The target is a DUF2141 domain-containing protein from Alphaproteobacteria.

Target sequence: MFKSLIAAALLGLAATAANAETASLTIVCDNLKPQGKVLIAIFNSEAGYDGDKAVRYAAADVTGPQATVTVDGLVPGEYGLKMFHDVDGDGKMGMNPFGMPTEPFAFSNNAKGTMGPAGWDAAHFTVVAPVTTQNIAF

Starting minibinder sequence: SAEERAKREVRILQRTYRILKRRLIRVVRRMREEGEKEEDVIAAEILKRQLNYIDISIFEINFKIHEANQ

Predicted complex (target, then binder):
Amino acid sequence: MFKSLIAAALLGLAATAANAETASLTIVCDNLKPQGKVLIAIFNSEAGYDGDKAVRYAAADVTGPQATVTVDGLVPGEYGLKMFHDVDGDGKMGMNPFGMPTEPFAFSNNAKGTMGPAGWDAAHFTVVAPVTTQNIAF
Amino acid sequence: SAEERAKREVRILQRTYRILKRRLIRVVRRMREEGEKEEDVIAAEILKRQLNYIDISIFEINFKIHEANQ
């Protein structure tokens, strides 16, 4: 009697796992100079976000004031994004004549940091199947 | 290797980030507890900019490592 109940529970867990889907994340970046690339690092945990251990990277060429990239094959869950606009397309942060960084950067949820970069608490969001969208203003 | 040198640079930057963040926390706490002095406001602003710069620098290095491994 009890062994049959355990087998039914295990089958239920397997069915749930078999129905797990991947999701797509569409990232719409606005307010861009029409040159260079937007580079995106994708994190799936607070520890990874704080330690810069991205699980995925994406990039989009910027040919207008908006650039869009879609990232497929994400396991639904909590994510955070760090992004910057590599205006020169050389993979380096832009500098003004005083040697200070000028390249635009952004975080998911349009989060703004009060103590440097935006933290996970402000930046994390839920990715759900089939498609989740983040609208980011630089 | 180039990747090993890049990862070592990331670890140095991460350590520097933690040191500067701790200093920023102390400056902000002092301003909250003792009032906002001009030198503390300036120091906090400089530290915030340095933390953003380090965060972006680590991002750039890790992105280059990722690209090299594609």
């Amino acid at each position: 009697m009890f062994k049959s109940l355990i087998a039914a529970a295990l089958l239920g867990l397997a069915a749930t796992a078999a129905n797990a889907e991947t999701a797509s994340l569409t990232i719409v970046c606005d307010n861009l100079k029409p040159q260079g690339k937007v580079l995106i690092a994708i994190f799936n945990s607070e520890a990874g976000y704080d330690g810069d251990k991205a699980v995925r990277y994406a990039a989009a060429d910027v040919t207008g004031p908006q650039a869009t990239v879609t990232v497929d094959g994400l396991v639904p869950g909590e994510y955070g994004l760090k992004m910057f606009h590599d205006v020169d397309g050389d993979g380096k942060m832009g500098m003004n004549p005083f040697g200070m960084p000028t390249e635009p950067f952004a975080f998911s949820n349009n989060a703004k940091g009060t103590m440097g970069p935006a933290g996970w608490d402000a930046a994390h969001f839920t990715v759900v199947a089939p498609v989740t969208t983040q609208n980011i203003a630089f | 290797s180039a990747e090993e040198r890049a990862k070592r640079e990331v670890r140095i930057l991460q350590r520097t980030y933690r040191i500067l963040k701790r200093r920023l926390i102390r400056v902000v706490r002092r301003m909250r507890e003792e009032g906002e002095k001009e030198e503390d406001v300036i120091a906090a602003e400089i530290l915030k900019r340095q933390l953003n710069y380090i965060d972006i620098s680590i991002f750039e290095i890790n992105f280059k490592i990722h690209e090299a491994n594609q």

Nothing here is measured in a lab: structures and outcomes alike are computed predictions.

The binder mutations p.Lys21Ile, p.Asp55Glu, p.Phe59Glu and p.His66Tyr together greatly weaken predicted binding relative to the start. Binder Phe59 originally sits against a largely hydrophobic target patch that includes Leu39, Ala41 and Phe84, while binder Asp55 forms a salt bridge with target Lys82. Burying a carboxylate in that patch is plausibly costly, but the mutant cannot be placed reliably and no mutation is isolated.

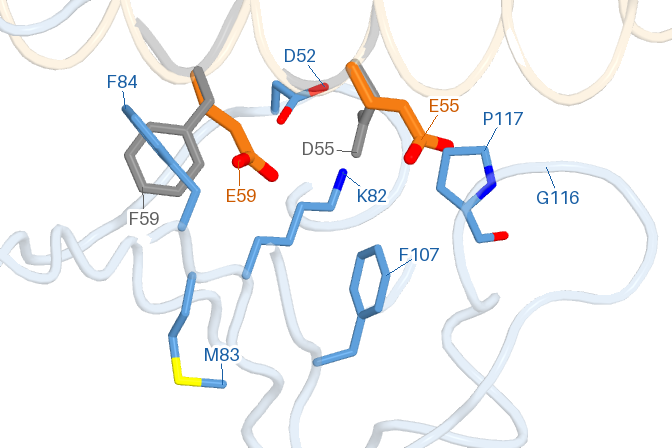
Binder p.Phe59Glu and p.Asp55Glu overlaid on the starting pose near target Lys82, Phe84 and Pro117, with old side chains gray, new ones orange and target residues blue. Dashes in these pictures mark polar contacts in a single prediction; only those that persist from model to model count as bonds in the text.

The combination p.Ile56Gln, p.Phe59Asn, p.Phe63Trp and p.Lys64Ser is predicted to be strongly affinity-reducing, so the start remains the running best. There, binder Ile56 rests on target Met93 and Phe105, and binder Phe63 on target Leu39 and Tyr57. The mutant's placement is uncertain, though polar amides at 56 and 59 probably suit these oily surfaces poorly.

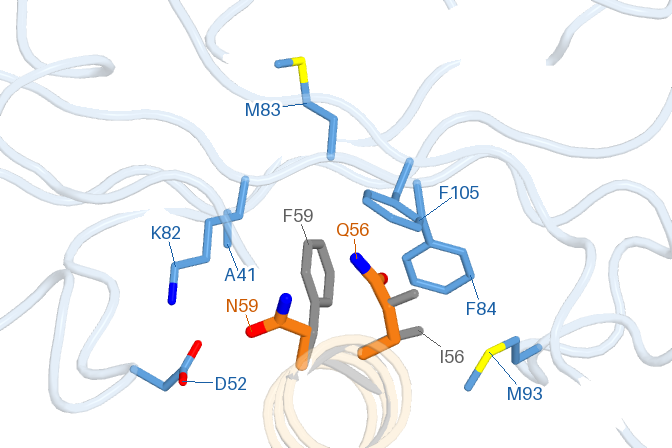
Binder p.Phe59Asn and p.Ile56Gln overlaid on the starting pose near target Phe84, Met93 and Phe105.

Mutant p.Lys48Gln behaves in the model as a much improved binder and becomes the running best. Both side chains hydrogen-bond to the backbone of target Thr114. The gains appear elsewhere: binder Gln14 bonds to target Asp52, and binder Leu51 meets target Gly116. The neutral amide may let the helices settle more closely.

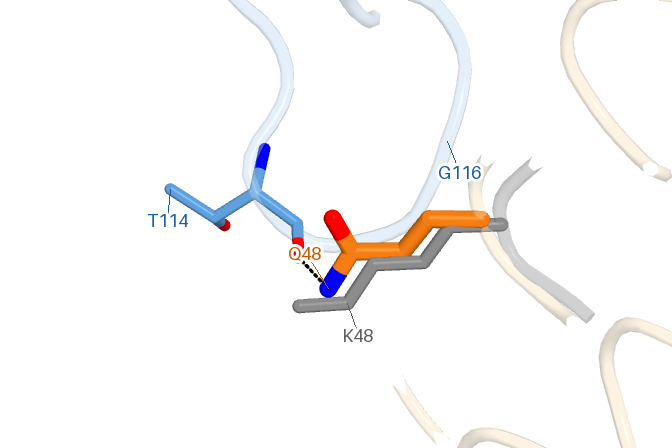
Binder p.Lys48Gln beside target Thr114 and Gly116.

The binder bearing p.Arg49Gly outperforms the running best in prediction and is carried forward. Binder Arg49 has no stable partner by this stage, and glycine only grazes target Gly99, Met100 and Pro101. Binder Gln48 gains packing against target Met115, so removing a bulky side chain may ease the approach.

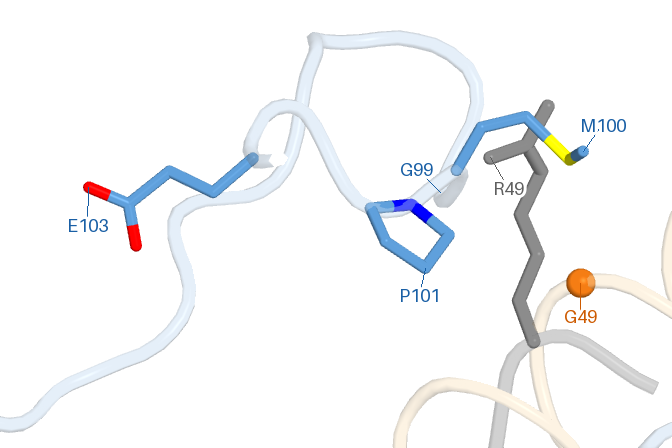
Binder p.Arg49Gly facing target Gly99, Met100 and Pro101.

Per the model, p.Ile56Met probably does not alter affinity, and it is not kept. Methionine retains isoleucine's contacts with target Phe84, Met93 and Phe105 and also reaches target Phe107. Binder Gln50 and Tyr53 gain loop contacts, but binder Gln14 loses its hydrogen bonds to target Gly51 and Asp52, which may cancel the benefit.

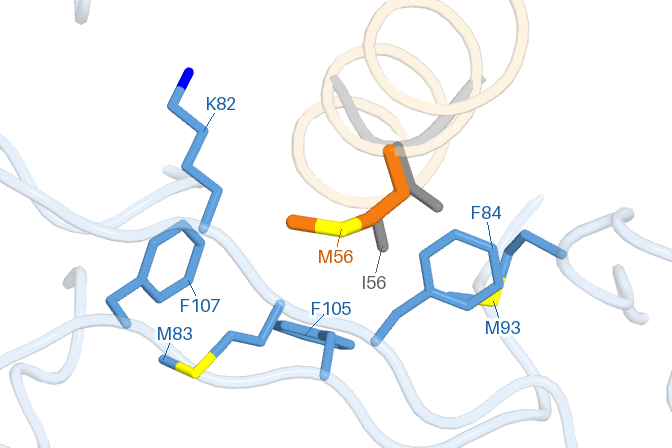
Binder p.Ile56Met among target Phe84, Met93, Phe105 and Phe107.

When p.Lys37Glu, p.Gln48Lys, p.Phe59Leu and p.Glu67Ala are applied, binding is expected to weaken, and the running best stands. Binder positions 37 and 67 make no lasting contact before or after, and binder Lys48 bonds to the backbone of target Thr114. The smaller Leu59 stays in its patch but gives up target Leu39, Ile40 and Tyr57. That loss may contribute, although the four effects cannot be separated.

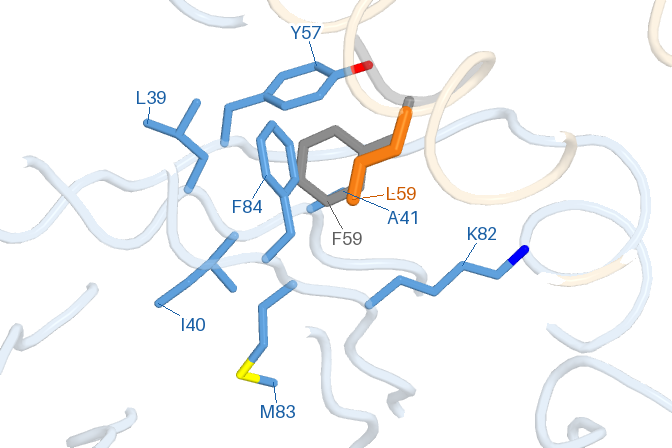
Binder p.Phe59Leu near target Leu39, Ala41, Tyr57 and Phe84.

On its own, p.Gln48Lys greatly weakens predicted binding and is set aside. Glutamine's packing against target Met115 gives way to lysine's contacts with target Thr114. Binder Gln14 also loses target Asp52, and binder Phe59 loses target Tyr57. Position 48 thus seems to influence how the whole binder sits in this background.

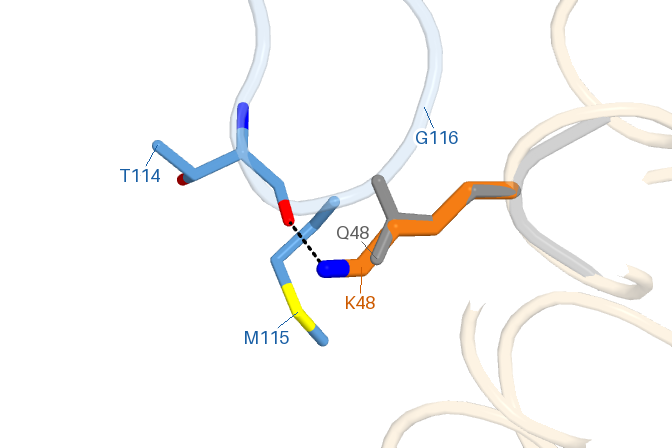
Binder p.Gln48Lys beside target Thr114, Met115 and Gly116.

The computed verdict on p.Asn62Glu is affinity-reducing, so asparagine stays. Binder Asn62 hydrogen-bonds to the backbone of target Asp52, whereas glutamate merely brushes target Asp52, Lys53 and Tyr57. A carboxylate lacks the amide's hydrogen-bond donor and may be repelled by the aspartate.

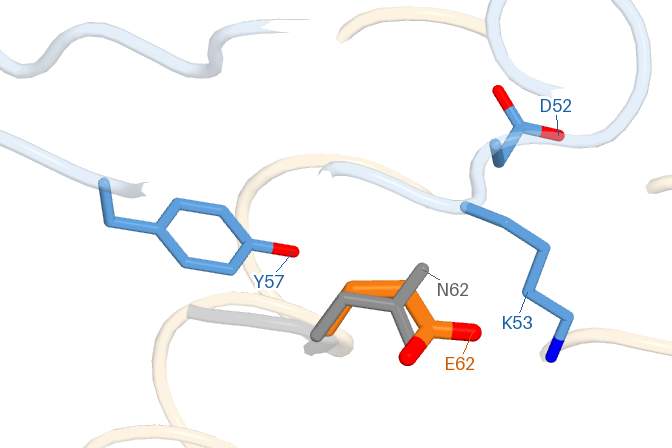
Binder p.Asn62Glu near target Asp52, Lys53 and Tyr57.

The mutant combining p.Asp55Asn, p.Ile56Lys, p.Glu60Asp and p.Phe63Asp is modelled as a severely compromised binder and is dropped. It has no dependable docked position, so any explanation rests on the old contacts. It removes the charge that pairs with target Lys82, shortens the side chain that bonds to the backbone of target Met93, and puts charges at two hydrophobic contact positions. Any of these could hurt.

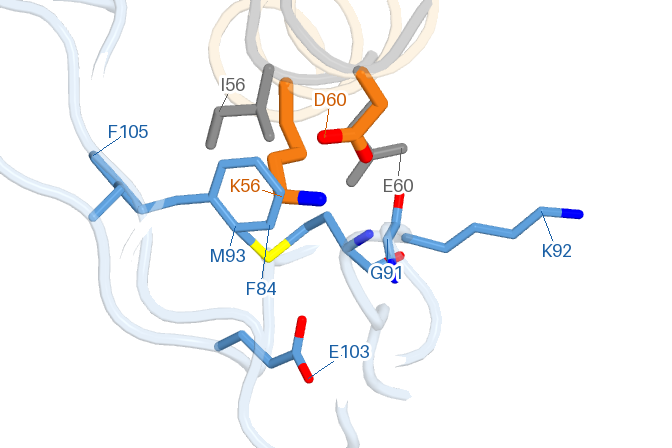
Binder p.Ile56Lys and p.Glu60Asp overlaid on the earlier pose near target Phe84, Met93 and Phe105.

The binder bearing p.Ile58Val is predicted to underperform the running best by a wide margin, and isoleucine is retained. Both residues lie against target Asp52, so the local contact does not explain the drop. Elsewhere some contacts form, while binder Gln14, Gln48 and Glu60 lose target Asp52, Met115 and Gly91 respectively, perhaps reflecting a shift in docking.

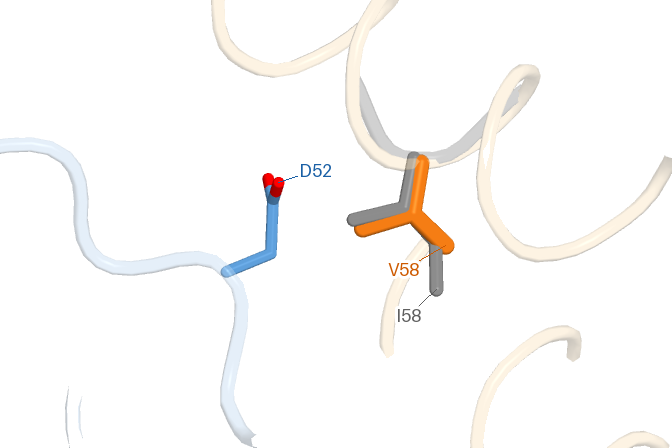
Binder p.Ile58Val against target Asp52.

According to the model, p.Ile25Arg probably leaves affinity as it is, and it is not adopted. Binder Ile25 leans on target Met115, which arginine hardly reaches. The contact seems dispensable, possibly because binder Leu24 and Val28 also cover that methionine.

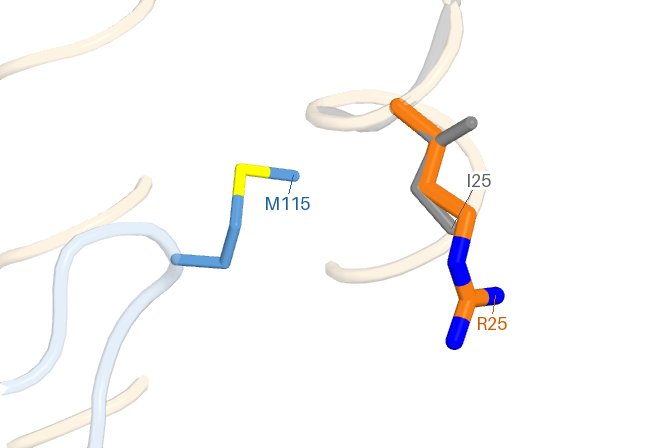
Binder p.Ile25Arg beside target Met115.

When p.Gln48Lys, p.Ile56Met, p.Ser57Lys and p.Phe59Leu are applied, binding is expected to strengthen, and all four pass into the running best. Binder Lys48 trades target Met115 for Thr114, binder Met56 adds target Phe107, and binder Lys57 skims target Met93, where serine had no firm contact. Binder Leu59 loses target Ile40 and Tyr57 but this time keeps Leu39. Binder Gln50, Tyr53 and Asn62 gain contacts with target Gly99, Gly94 and Tyr57 respectively.

Individually, p.Gln48Lys is strongly unfavorable and p.Ile56Met is neutral, so context appears to matter. A longer residue at 56 may complement a smaller one a helical turn away at 59, but no single mutation can take the credit.

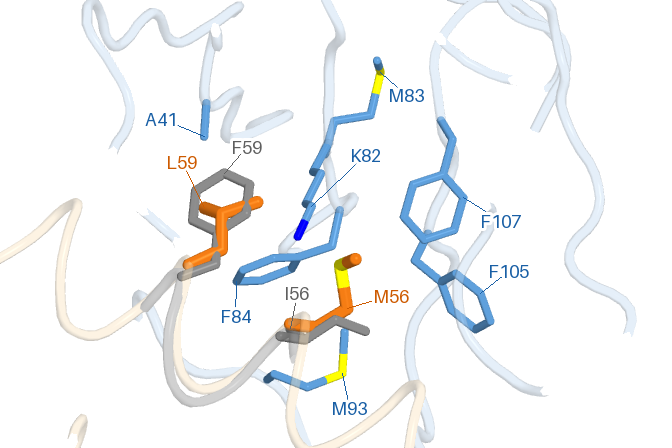
Binder p.Phe59Leu and p.Ile56Met among target Ala41, Phe84, Met93 and Phe107.

The mutation p.His66Asp leaves predicted binding essentially unchanged and is not carried forward. Histidine and aspartate both touch target Tyr57, suggesting that this position near the helix end does not need a ring.

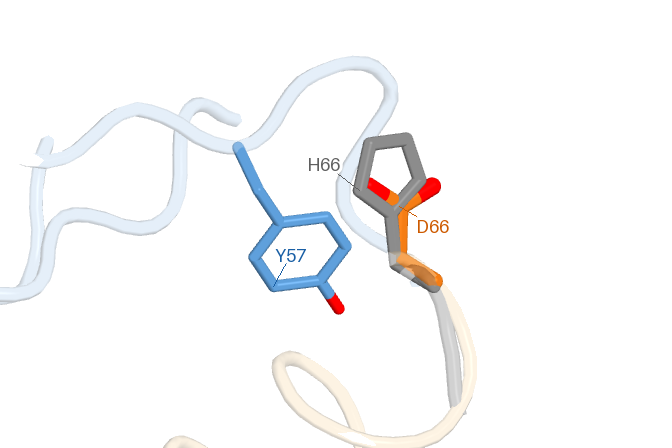
Binder p.His66Asp beside target Tyr57.

The set p.Lys21Val, p.Met56Ile, p.Glu60Phe and p.Phe63Trp is computed to be sharply affinity-reducing and is discarded. Binder Val21 and Phe60 cannot make their predecessors' hydrogen bonds to the target backbone at Met115 and Met93. Binder Ile56 no longer reaches target Phe107, and binder Trp63 loses target Ala58. New packing between binder Phe60 and target Leu39 apparently fails to compensate, though the share of each mutation is unknown.

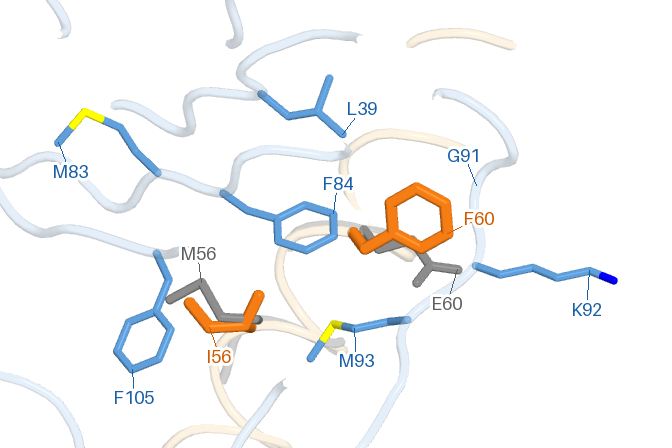
Binder p.Met56Ile and p.Glu60Phe near target Leu39, Phe84, Gly91 and Met93.

The mutant with p.Lys21Phe, p.Leu24Val, p.Met56Trp and p.His66Ile behaves in prediction as a far poorer binder, leaving the running best in place. No trustworthy arrangement of the complex emerges. Tryptophan may be too bulky for the pocket that holds binder Met56, and replacing binder Lys21 and Leu24 may loosen the hold on target Met115.

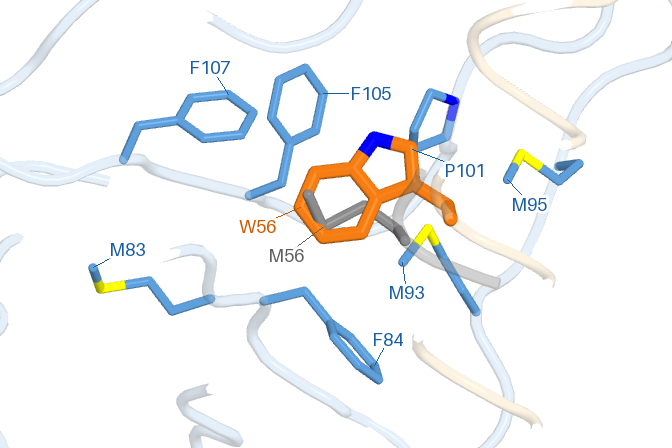
Binder p.Met56Trp overlaid on the earlier pose among target Phe84, Met93, Phe105 and Phe107.

The binder bearing p.Ala2Glu, p.Gln50Arg, p.Phe63Tyr and p.His66Asp is predicted to perform like the running best and does not replace it. Position 2 has no regular target partner either way. Binder Arg50 keeps target Gly99 but loses the backbone bond to target Phe98. Binder Tyr63 retains target Leu39, Tyr57 and Ala59 while losing Ala58, and binder Asp66 still meets target Tyr57. Keeping an aromatic ring at 63 may account for some of this tolerance.

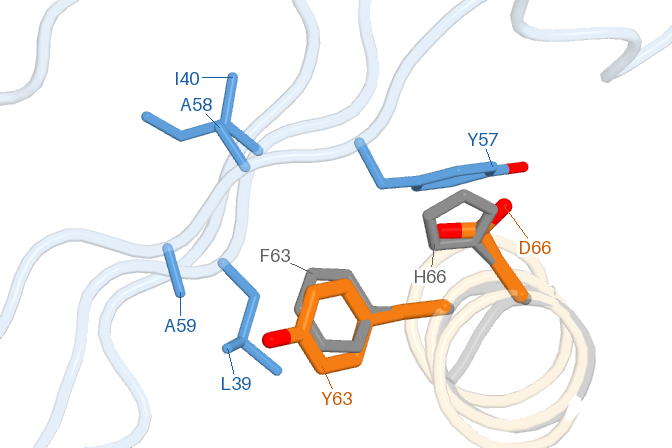
Binder p.Phe63Tyr and p.His66Asp near target Leu39, Tyr57 and Ala59.

The best design overall carries p.Arg49Gly, p.Ile56Met, p.Ser57Lys and p.Phe59Leu relative to the start. It ranks far above the start, with a confidently predicted interface.

Its sequence: SAEERAKREVRILQRTYRILKRRLIRVVRRMREEGEKEEDVIAAEILKGQLNYIDMKILEINFKIHEANQ

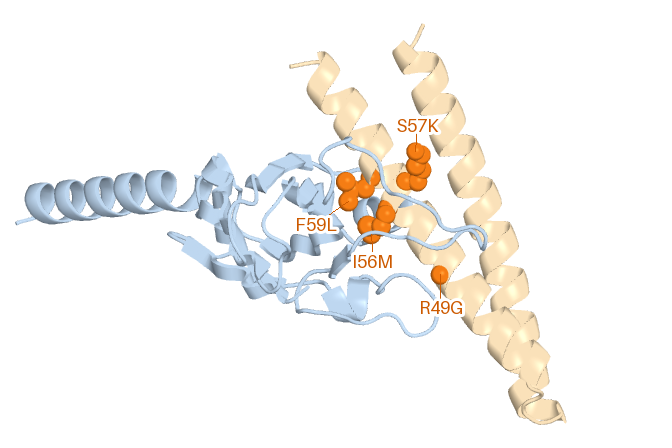
The whole final complex, with the target pale blue, the binder pale orange and side chains that differ from the start as orange spheres.

The predictions favor a binder whose second helix lays hydrophobic side chains across target Leu39, Ala41, Phe84, Met93 and Phe105. That means methionine or isoleucine at binder position 56, leucine or phenylalanine at 59 depending on the neighbors, and phenylalanine or tyrosine at 63. Around this core, the best design has a salt bridge from binder Asp55 to target Lys82, and hydrogen bonds from binder Lys21, Glu60 and Asn62 to the target backbone at Met115, Met93 and Asp52.

The predictions also favor isoleucine over valine at binder position 58 and glycine over arginine at 49. Glutamine beats lysine at 48 as a single change, yet the best design has lysine, so that position should be judged in combination. Positions 25 and 66 each accept a charged replacement. The changes to avoid are glutamate at 62 and, on the evidence of combined mutations only, charges or small polar groups in the hydrophobic core, tryptophan at 56, and loss of the hydrogen bonds from 21 and 60.